# Side-chain swaps in a nanobody against an Aneurinibacillus WYL domain-containing protein

Target, a WYL domain-containing protein from Aneurinibacillus: MMNLFTYLGRTVEIIYLNGNGELSQRKIRLLSVKDGRIRAYCFKRRATRYFSVKNVLAMRPVNEKQVS

Starting nanobody, numbered sequentially along the chain: QVQLVESGGGLVQTGGSLRLSCAASGRTDSIYYIGWFRQAPGKEREFVSSILWDDGRTFYANSVKGRFTISRDNAKNTVYLQMNSLKAEDTAVYYCAAILRNRPFRSKGNIIDYWGQGTQVTVSS

Co-folded model of the target and the binder:
């Protein structure tokens, strides 16, 4: 199991399973993790959103070197 | 390097049952998610059911809840979809889909790593 706390404040990509079983790949910045929920800034939505930890199927850090 | 092969489709009467199989081969130790999707003529492909490898959680579309059961064979990399009380609206091509845990993410497009070829299910009255 990946330790989500090591990614606090970092930008990651996730594969996320919603309650209907639909999958999405999302770019988010982790803000906090509490009670099985992730509060994160979602770059596509340009808004803070909540994600259930148990529904995050994969996570990887994003290399942001190219942007700047 | 994973191949998915569906089987078990066919013609069945309303109220009948079918069991679909999704056999995975190749580097299957990385499988994280197996899902079933279906596409009826003139409609978009839709989610049917899925199973997570790590904790065994299952998910169902509302239209199939209580009638379909997804399961896996722990000794083999095979996922089953037991379809009971079939209705005409269940007629579709059914596809198996897989996500691997450590594959590179895609920059755009599909997030599913592998799709099967599809198997036809036809429910007639």
């Amino acid at each position: 199991m990946m330790n989500l706390f090591t990614y606090l404040g970092r930008t990651v990509e996730i594969i996320y399973l919603n309650g209907n079983g639909e999958l999405s790949q999302r770019k988010i910045r982790l803000l906090s993790v509490k009670d099985g929920r992730i509060r994160a800034y979602c770059f596509k939505r340009r808004a803070t959103r909540y994600f259930s930890v148990k529904n995050v199927l994969a996570m990887r850090p994003v290399n942001e070197k190219q942007v700047s | 390097q994973v191949q998915l092969v569906e089987s078990g489709g066919g013609l069945v009467q309303t109220g009948g049952s079918l069991r679909l199989s999704c056999a995975a081969s190749g580097r299957t130790d990385s499988i994280y998610y197996i899902g079933w999707f279906r596409q009826a003529p003139g409609k978009e492909r839709e989610f049917v059911s899925s199973i997570l490898w790590d904790d065994g959680r299952t998910f169902y579309a509302n239209s199939v809840k209580g009638r379909f059961t997804i399961s896996r064979d722990n000794a083999k990399n095979t996922v089953y979809l037991q379809m009971n009380s079939l209705k005409a609206e269940d007629t579709a091509v059914y596809y198996c889909a897989a996500i691997l845990r450590n594959r590179p993410f895609r920059s755009k497009g599909n997030i599913i790593d592998y799709w099967g070829q599809g198997t036809q299910v036809t429910v007639s009255s």

All structures and effects on binding described here come from computation rather than experiment.

## Phenylalanine in place of Tyr32, threonine in place of Gly56, tryptophan in place of Phe105

Computed binding is about level with the starting nanobody, which remains the working design. In CDR1, Phe32 lies against target Leu57 as tyrosine did, suggesting that the hydroxyl is dispensable. Thr56 makes no lasting contact. In CDR3, Trp105 adds a hydrogen bond to target Glu13 but gives up target Ala58 and Met59.

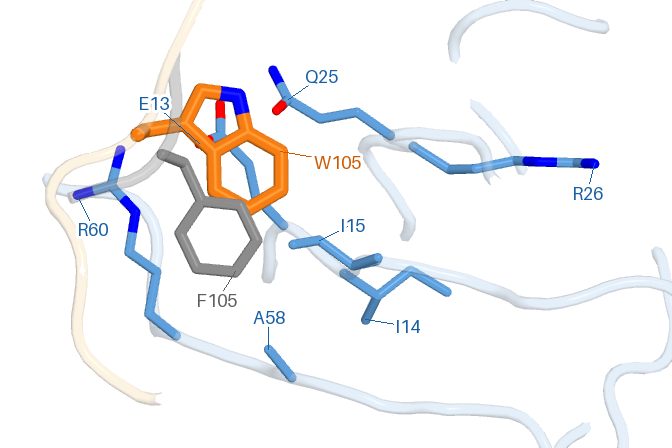
Tryptophan (orange) in place of Phe105 (gray), with target residues including Glu13, Ile15 and Arg60 in blue. Each close-up shows one of several predicted models, with close polar atoms joined by dashes; the description keeps to bonds found in a majority of the models.

## Leucine in place of Arg57, tryptophan in place of Phe105, proline in place of Ile111

This mutant is predicted to impair binding and cannot be placed reliably on the target. Arg57 in CDR2 had hydrogen-bonded to target Asn55 and the backbone of target Lys54, which a leucine side chain cannot do. Proline may also distort CDR3. The swaps are dropped.

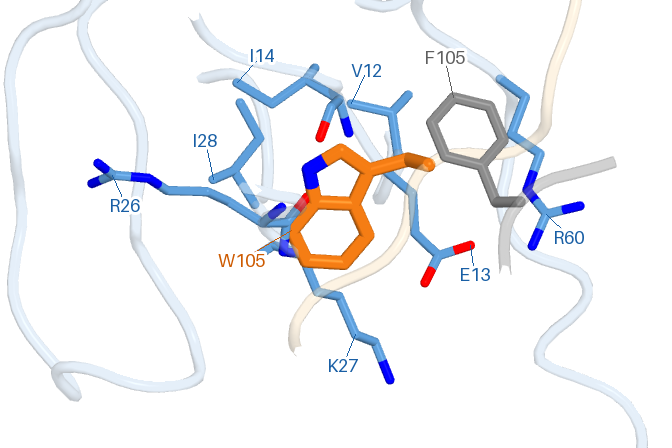
Tryptophan in place of Phe105, overlaid on the earlier pose near target Glu13, Ile14 and Arg60.

## Histidine in place of Tyr33, glycine in place of Phe105, threonine in place of Ile111

The result is a predicted loss, with an uncertain binding geometry, so nothing is kept. Tyr33 and Ile111 both rested on target Leu23, while Phe105 spanned a patch including target Ile15 and Met59. Smaller or more polar residues probably cover these hydrophobic surfaces poorly.

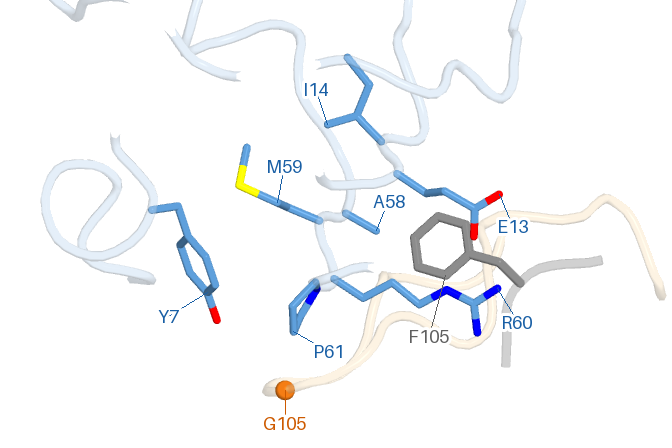
Glycine in place of Phe105, overlaid on the earlier pose near target Ala58, Met59 and Arg60.

## Asparagine in place of Tyr33, leucine in place of Arg57, valine in place of Ile111

Computed binding goes down, and no dependable complex emerges. Valine shortens a side chain that reached target Ile15, Leu23, Ser24 and Gln25. The Tyr33 ring and the Arg57 side-chain hydrogen bonds also go, so the cause cannot be singled out. The working design stands.

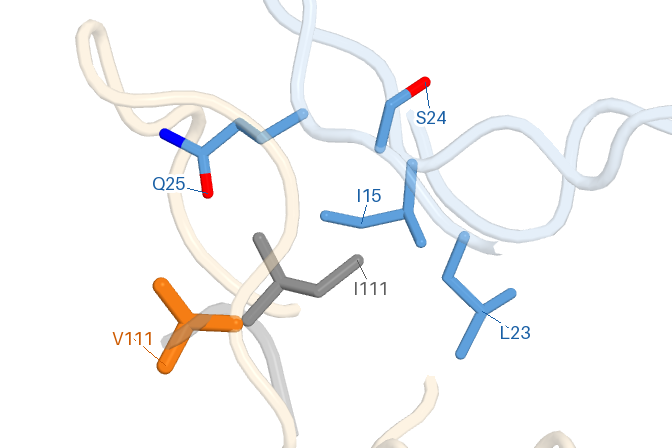
Valine in place of Ile111, overlaid on the earlier pose near target Ile15, Leu23 and Gln25.

## Asparagine in place of Arg57, tryptophan in place of Phe105, leucine in place of Arg106

The mutant underperforms in silico and is set aside, its placement unresolved. Trp105 was tolerated earlier, which casts suspicion on the other swaps. Asparagine may be too short to reproduce the Arg57 bonds, whereas Arg106 bonded to target Gln25 through backbone, which leucine could in principle preserve.

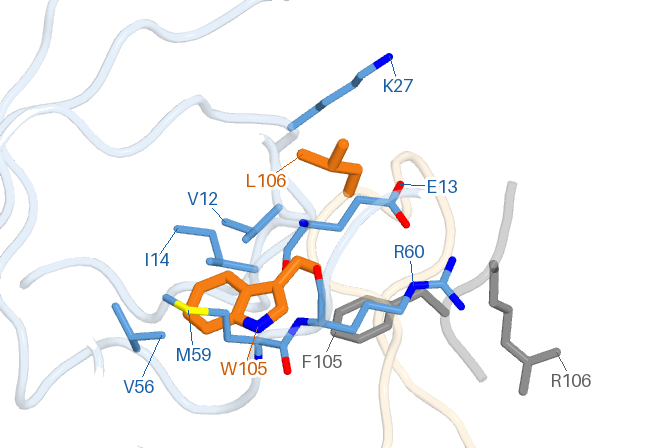
Tryptophan and leucine in place of Phe105 and Arg106, overlaid on the earlier pose near target Glu13 and Arg60.

## Glutamine in place of Tyr33, alanine in place of Arg106, tryptophan in place of Ile111

These swaps score below the working design and are discarded. No trustworthy structure shows why, but tryptophan may be too bulky for the Ile111 site, and glutamine offers target Leu23 a polar amide where a ring had been.

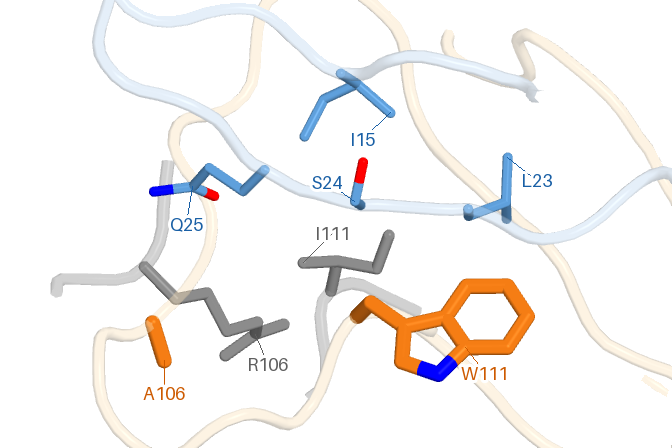
Tryptophan and alanine in place of Ile111 and Arg106, overlaid on the earlier pose near target Leu23 and Gln25.

## Phenylalanine in place of Tyr33, phenylalanine in place of Leu52, tyrosine in place of Phe105

Although chemically mild, this set is predicted to impair binding, leaves the docking uncertain and is not retained. Leu52 in CDR2 lay against target Leu17 and Leu57, where a rigid ring may not fit. Moving hydroxyls at binder positions 33 and 105 could also matter.

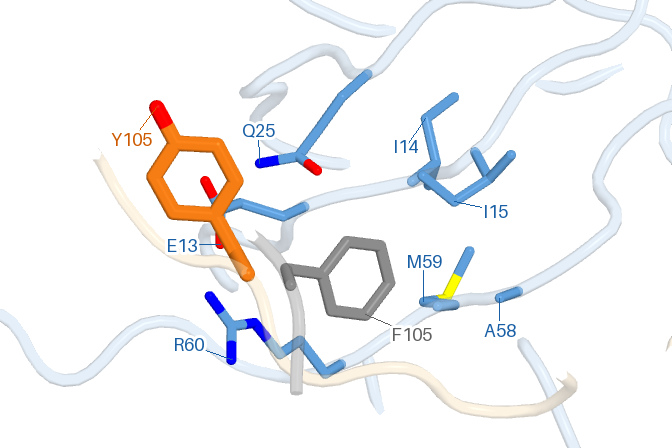
Tyrosine in place of Phe105, overlaid on the earlier pose near target Glu13, Ile15 and Met59.

## Arginine in place of Tyr32, asparagine in place of Tyr33, glycine in place of Ile99

A predicted loss follows, without a credible arrangement of the chains. The original residues covered target Leu57 and Leu23, for which a charge, an amide and glycine are plausibly poor partners. None is carried forward.

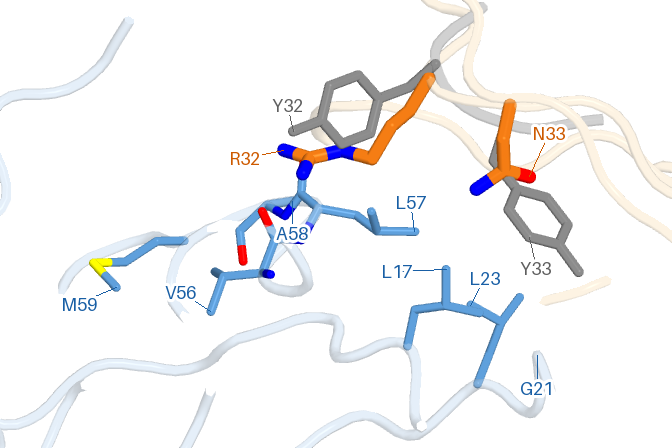
Arginine and asparagine in place of Tyr32 and Tyr33, overlaid on the earlier pose near target Leu23 and Leu57.

## Leucine in place of Tyr32, glycine in place of Tyr33, asparagine in place of Phe105

Computed binding goes down, the interface is ill defined, and the mutant is dropped. Leucine could still suit target Leu57, but the other swaps strip aromatic cover from target Leu23 and Ile15, a likelier cost.

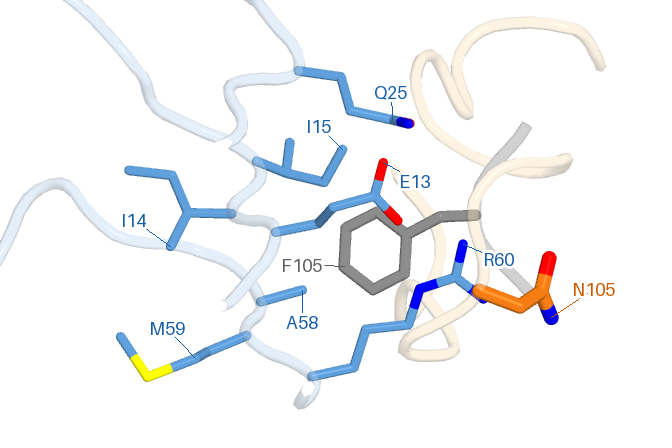
Asparagine in place of Phe105, overlaid on the earlier pose near target Ile15, Gln25 and Met59.

## Tyrosine in place of Asn102, serine in place of Asn110

Predicted binding is essentially unchanged, as is the working design. Neither CDR3 position holds the target steadily before or after, yet the nanobody shifts. Its Arg103 meets target Arg60 despite their like charges, while Phe105 leaves target Ile14, Ile15 and Gln25.

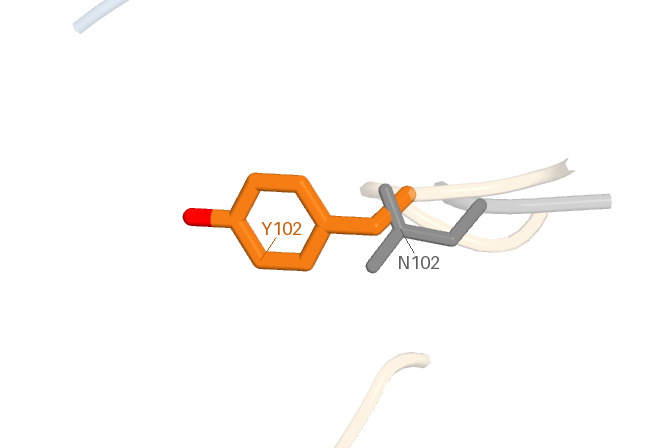
Tyrosine in place of Asn102, with no target residue close enough to draw.

## Valine in place of Phe59, tyrosine in place of Arg101, methionine in place of Ile111

This combination scores below the working design and is rejected, with no reliable binding mode. Valine may not reach target Leu17 and Gly21 as Phe59 in CDR2 did, and flexible methionine may fill the Ile111 site less snugly. Arg101 had no stable target contact to lose.

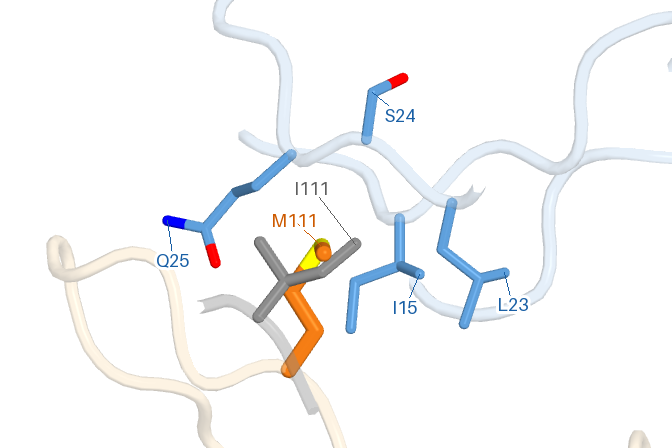
Methionine in place of Ile111, near target Ile15, Leu23 and Gln25.

## Methionine in place of Ile34, glutamate in place of Arg106

The pair is neutral in silico and is not adopted. Binder position 34 stays out of the interface. Glu106 loses the backbone bond to target Gln25 and only grazes target Arg60, while Phe105 releases target Glu13, Ile14 and Ile15. Those contacts appear to be replaceable.

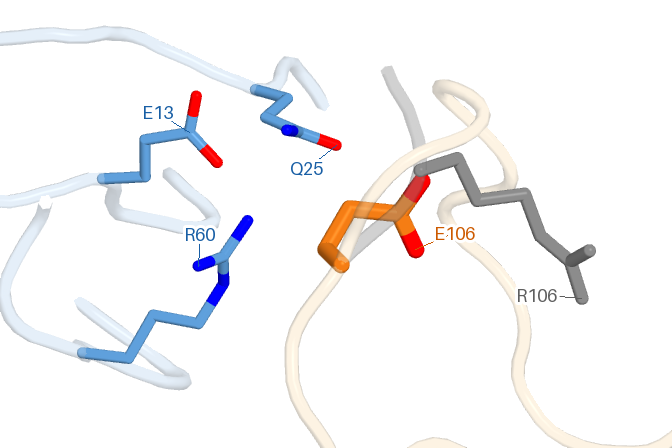
Glutamate in place of Arg106, near target Glu13, Gln25 and Arg60.

## Lysine in place of Tyr32, asparagine in place of Ile99, lysine in place of Arg101

The mutant underperforms in silico, finds no well-defined position and is abandoned. Lys101 conserves charge, so the likelier problem is polar groups replacing the hydrophobic contacts of Tyr32 with target Leu57 and Ile99 with target Leu23.

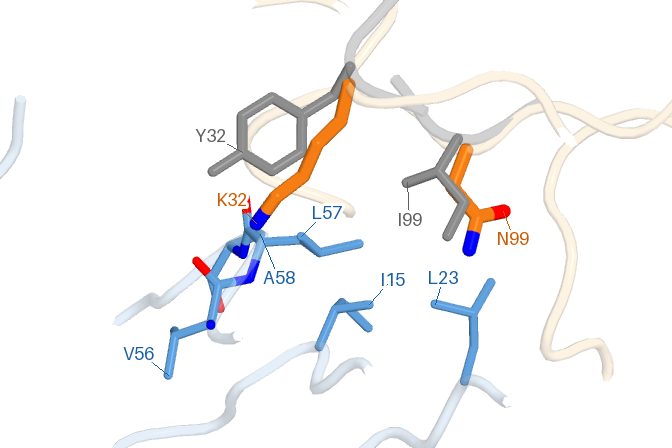
Lysine and asparagine in place of Tyr32 and Ile99, overlaid on the earlier pose near target Leu23 and Leu57.

## Alanine in place of Tyr32, glutamate in place of Arg106

A large predicted gain makes this mutant the working design. Ala32 still touches target Leu57, while Glu106 has no persistent partner. The nanobody repositions: Arg101 forms a backbone-to-backbone hydrogen bond with target Met59, and Arg103 contacts target Ile15 and bonds to target Gln25. Framework Phe47 leaves target Gly21, and Phe105 leaves target Glu13 and Ile14.

Glu106 brought no gain alongside Met34, which points to alanine or to the combination. Removing the ring may let CDR3 settle against the target strand, though neither swap is tested alone.

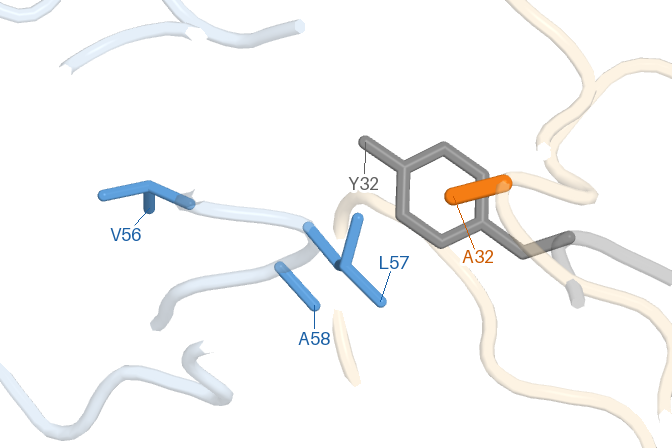
Alanine in place of Tyr32, near target Val56, Leu57 and Ala58.

## Aspartate in place of Tyr33, methionine in place of Phe105

Computed binding drops sharply, the complex becomes uncertain, and neither swap is kept. In the working design Tyr33 covers both target Leu23 and Leu57, where burying a carboxylate would probably be costly. Phe105 holds target Arg60 through a backbone bond, which methionine need not break.

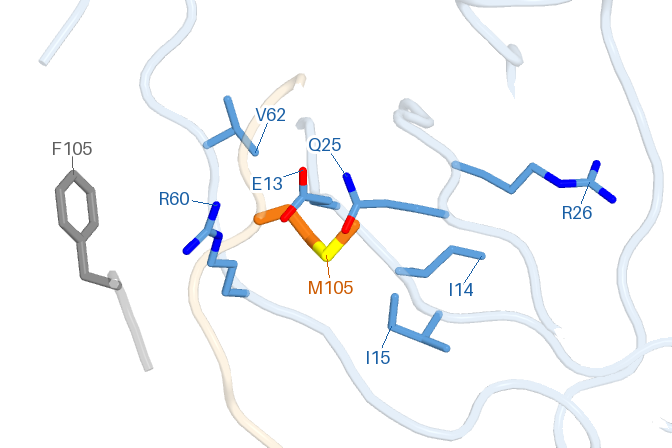
Methionine in place of Phe105, overlaid on the earlier pose near target Ile15, Gln25 and Arg60.

## Isoleucine in place of Leu52, tyrosine in place of Asn102, glycine in place of Ser107

This mutant is predicted to improve binding and becomes the working design. Ile52 keeps target Leu17 and Leu57, Tyr102 brushes target Tyr7 and Met59, and Gly107 loses a faint contact with target Arg60.

The larger changes lie elsewhere in CDR3. Asn110 and Ile111 gain backbone hydrogen bonds to target Arg60 and Asp113 forms a salt bridge with it, while Arg103 releases target Ile15, Gln25 and Ala58. Glycine's flexibility may permit this rearrangement, but no swap can be credited individually.

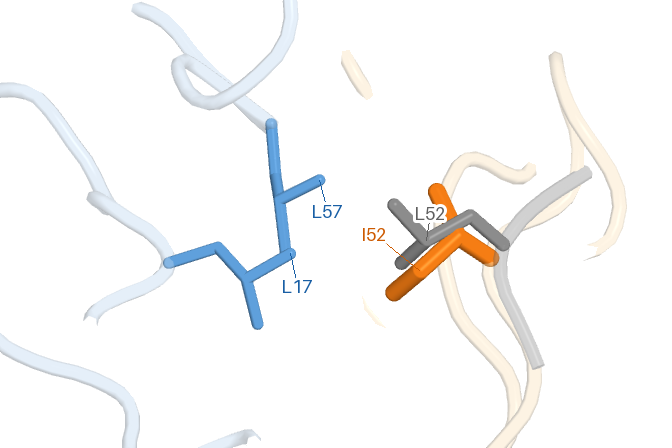
Isoleucine in place of Leu52, near target Leu17 and Leu57.

## Aspartate in place of Phe59, asparagine in place of Arg101, threonine in place of Asn110

The predicted loss is large, and the swaps are discarded. Asp59 keeps target Gly21 but loses target Leu17 and Asn20. Asn101 preserves the backbone bond to target Met59 but no longer reaches target Met2. Thr110 only skims target Ile15 and Gln25, and both it and Ile111 lack the backbone bonds to target Arg60. New contacts by Phe47 and Phe105 apparently do not compensate.

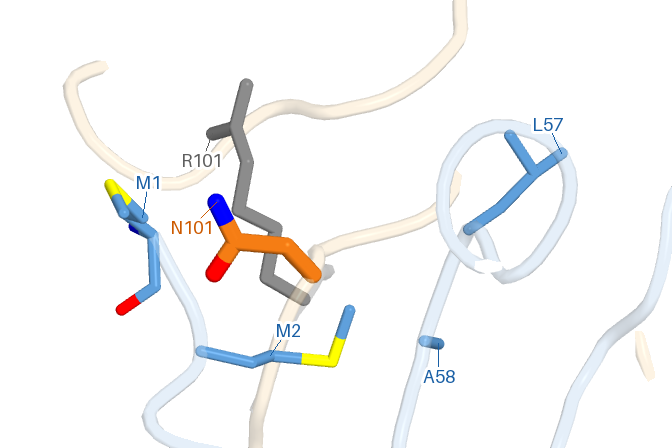
Asparagine in place of Arg101, near target Met2, Leu57 and Ala58.

## Phenylalanine in place of Arg101, arginine in place of Asp113

The mutant scores far below the working design and is not kept. Phe101 contacts target Met2 and Leu57 but loses the backbone bond to target Met59. Arg113 forfeits the salt bridge, as expected for a positive charge facing target Arg60. The nanobody shifts, and Arg103 and Asn110 also lose that arginine.

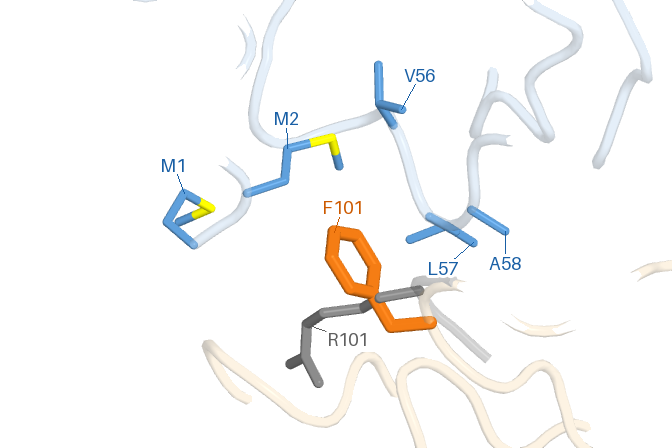
Phenylalanine in place of Arg101, near target Met2, Val56 and Leu57.

## The resulting design and the target's preferences

The best design carries Ala32, Ile52, Tyr102, Glu106 and Gly107. It far outperforms the starting nanobody in silico, with a confidently modelled interface.

Final sequence: QVQLVESGGGLVQTGGSLRLSCAASGRTDSIAYIGWFRQAPGKEREFVSSIIWDDGRTFYANSVKGRFTISRDNAKNTVYLQMNSLKAEDTAVYYCAAILRYRPFEGKGNIIDYWGQGTQVTVSS

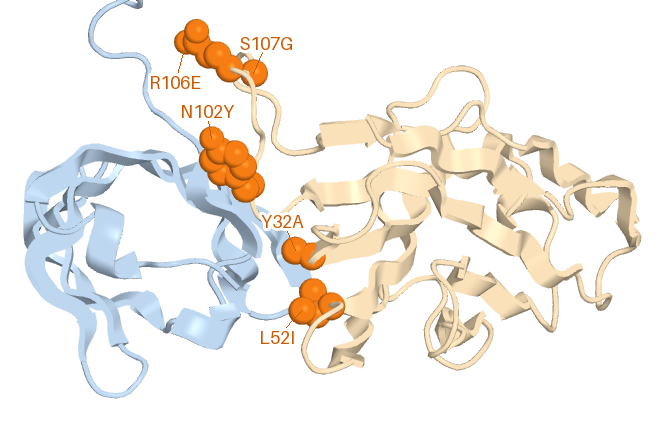
The final complex, with the target pale blue, the nanobody pale orange and changed side chains as orange spheres.

The predictions favor hydrophobic cover for the target's strand residues Ile15, Leu17, Leu23 and Leu57. The binder supplies it with aromatic Tyr33 and Phe59, branched Ile52, Ile99 and Ile111, and a small alanine at position 32. Around this core, they favor long hydrogen-bonding Arg57 at target Lys54 and Asn55, and Arg101 reaching target Met2 while pairing backbones with target Met59. Target Arg60 is best met by acidic Asp113 and backbone bonds from Asn110 and Ile111.

The predictions disfavor polar or charged groups on the hydrophobic core, shortening Arg57, reshaping Ile111 and reversing the charge at binder position 113. Because the swaps come in groups, these preferences are inferred from patterns across mutants.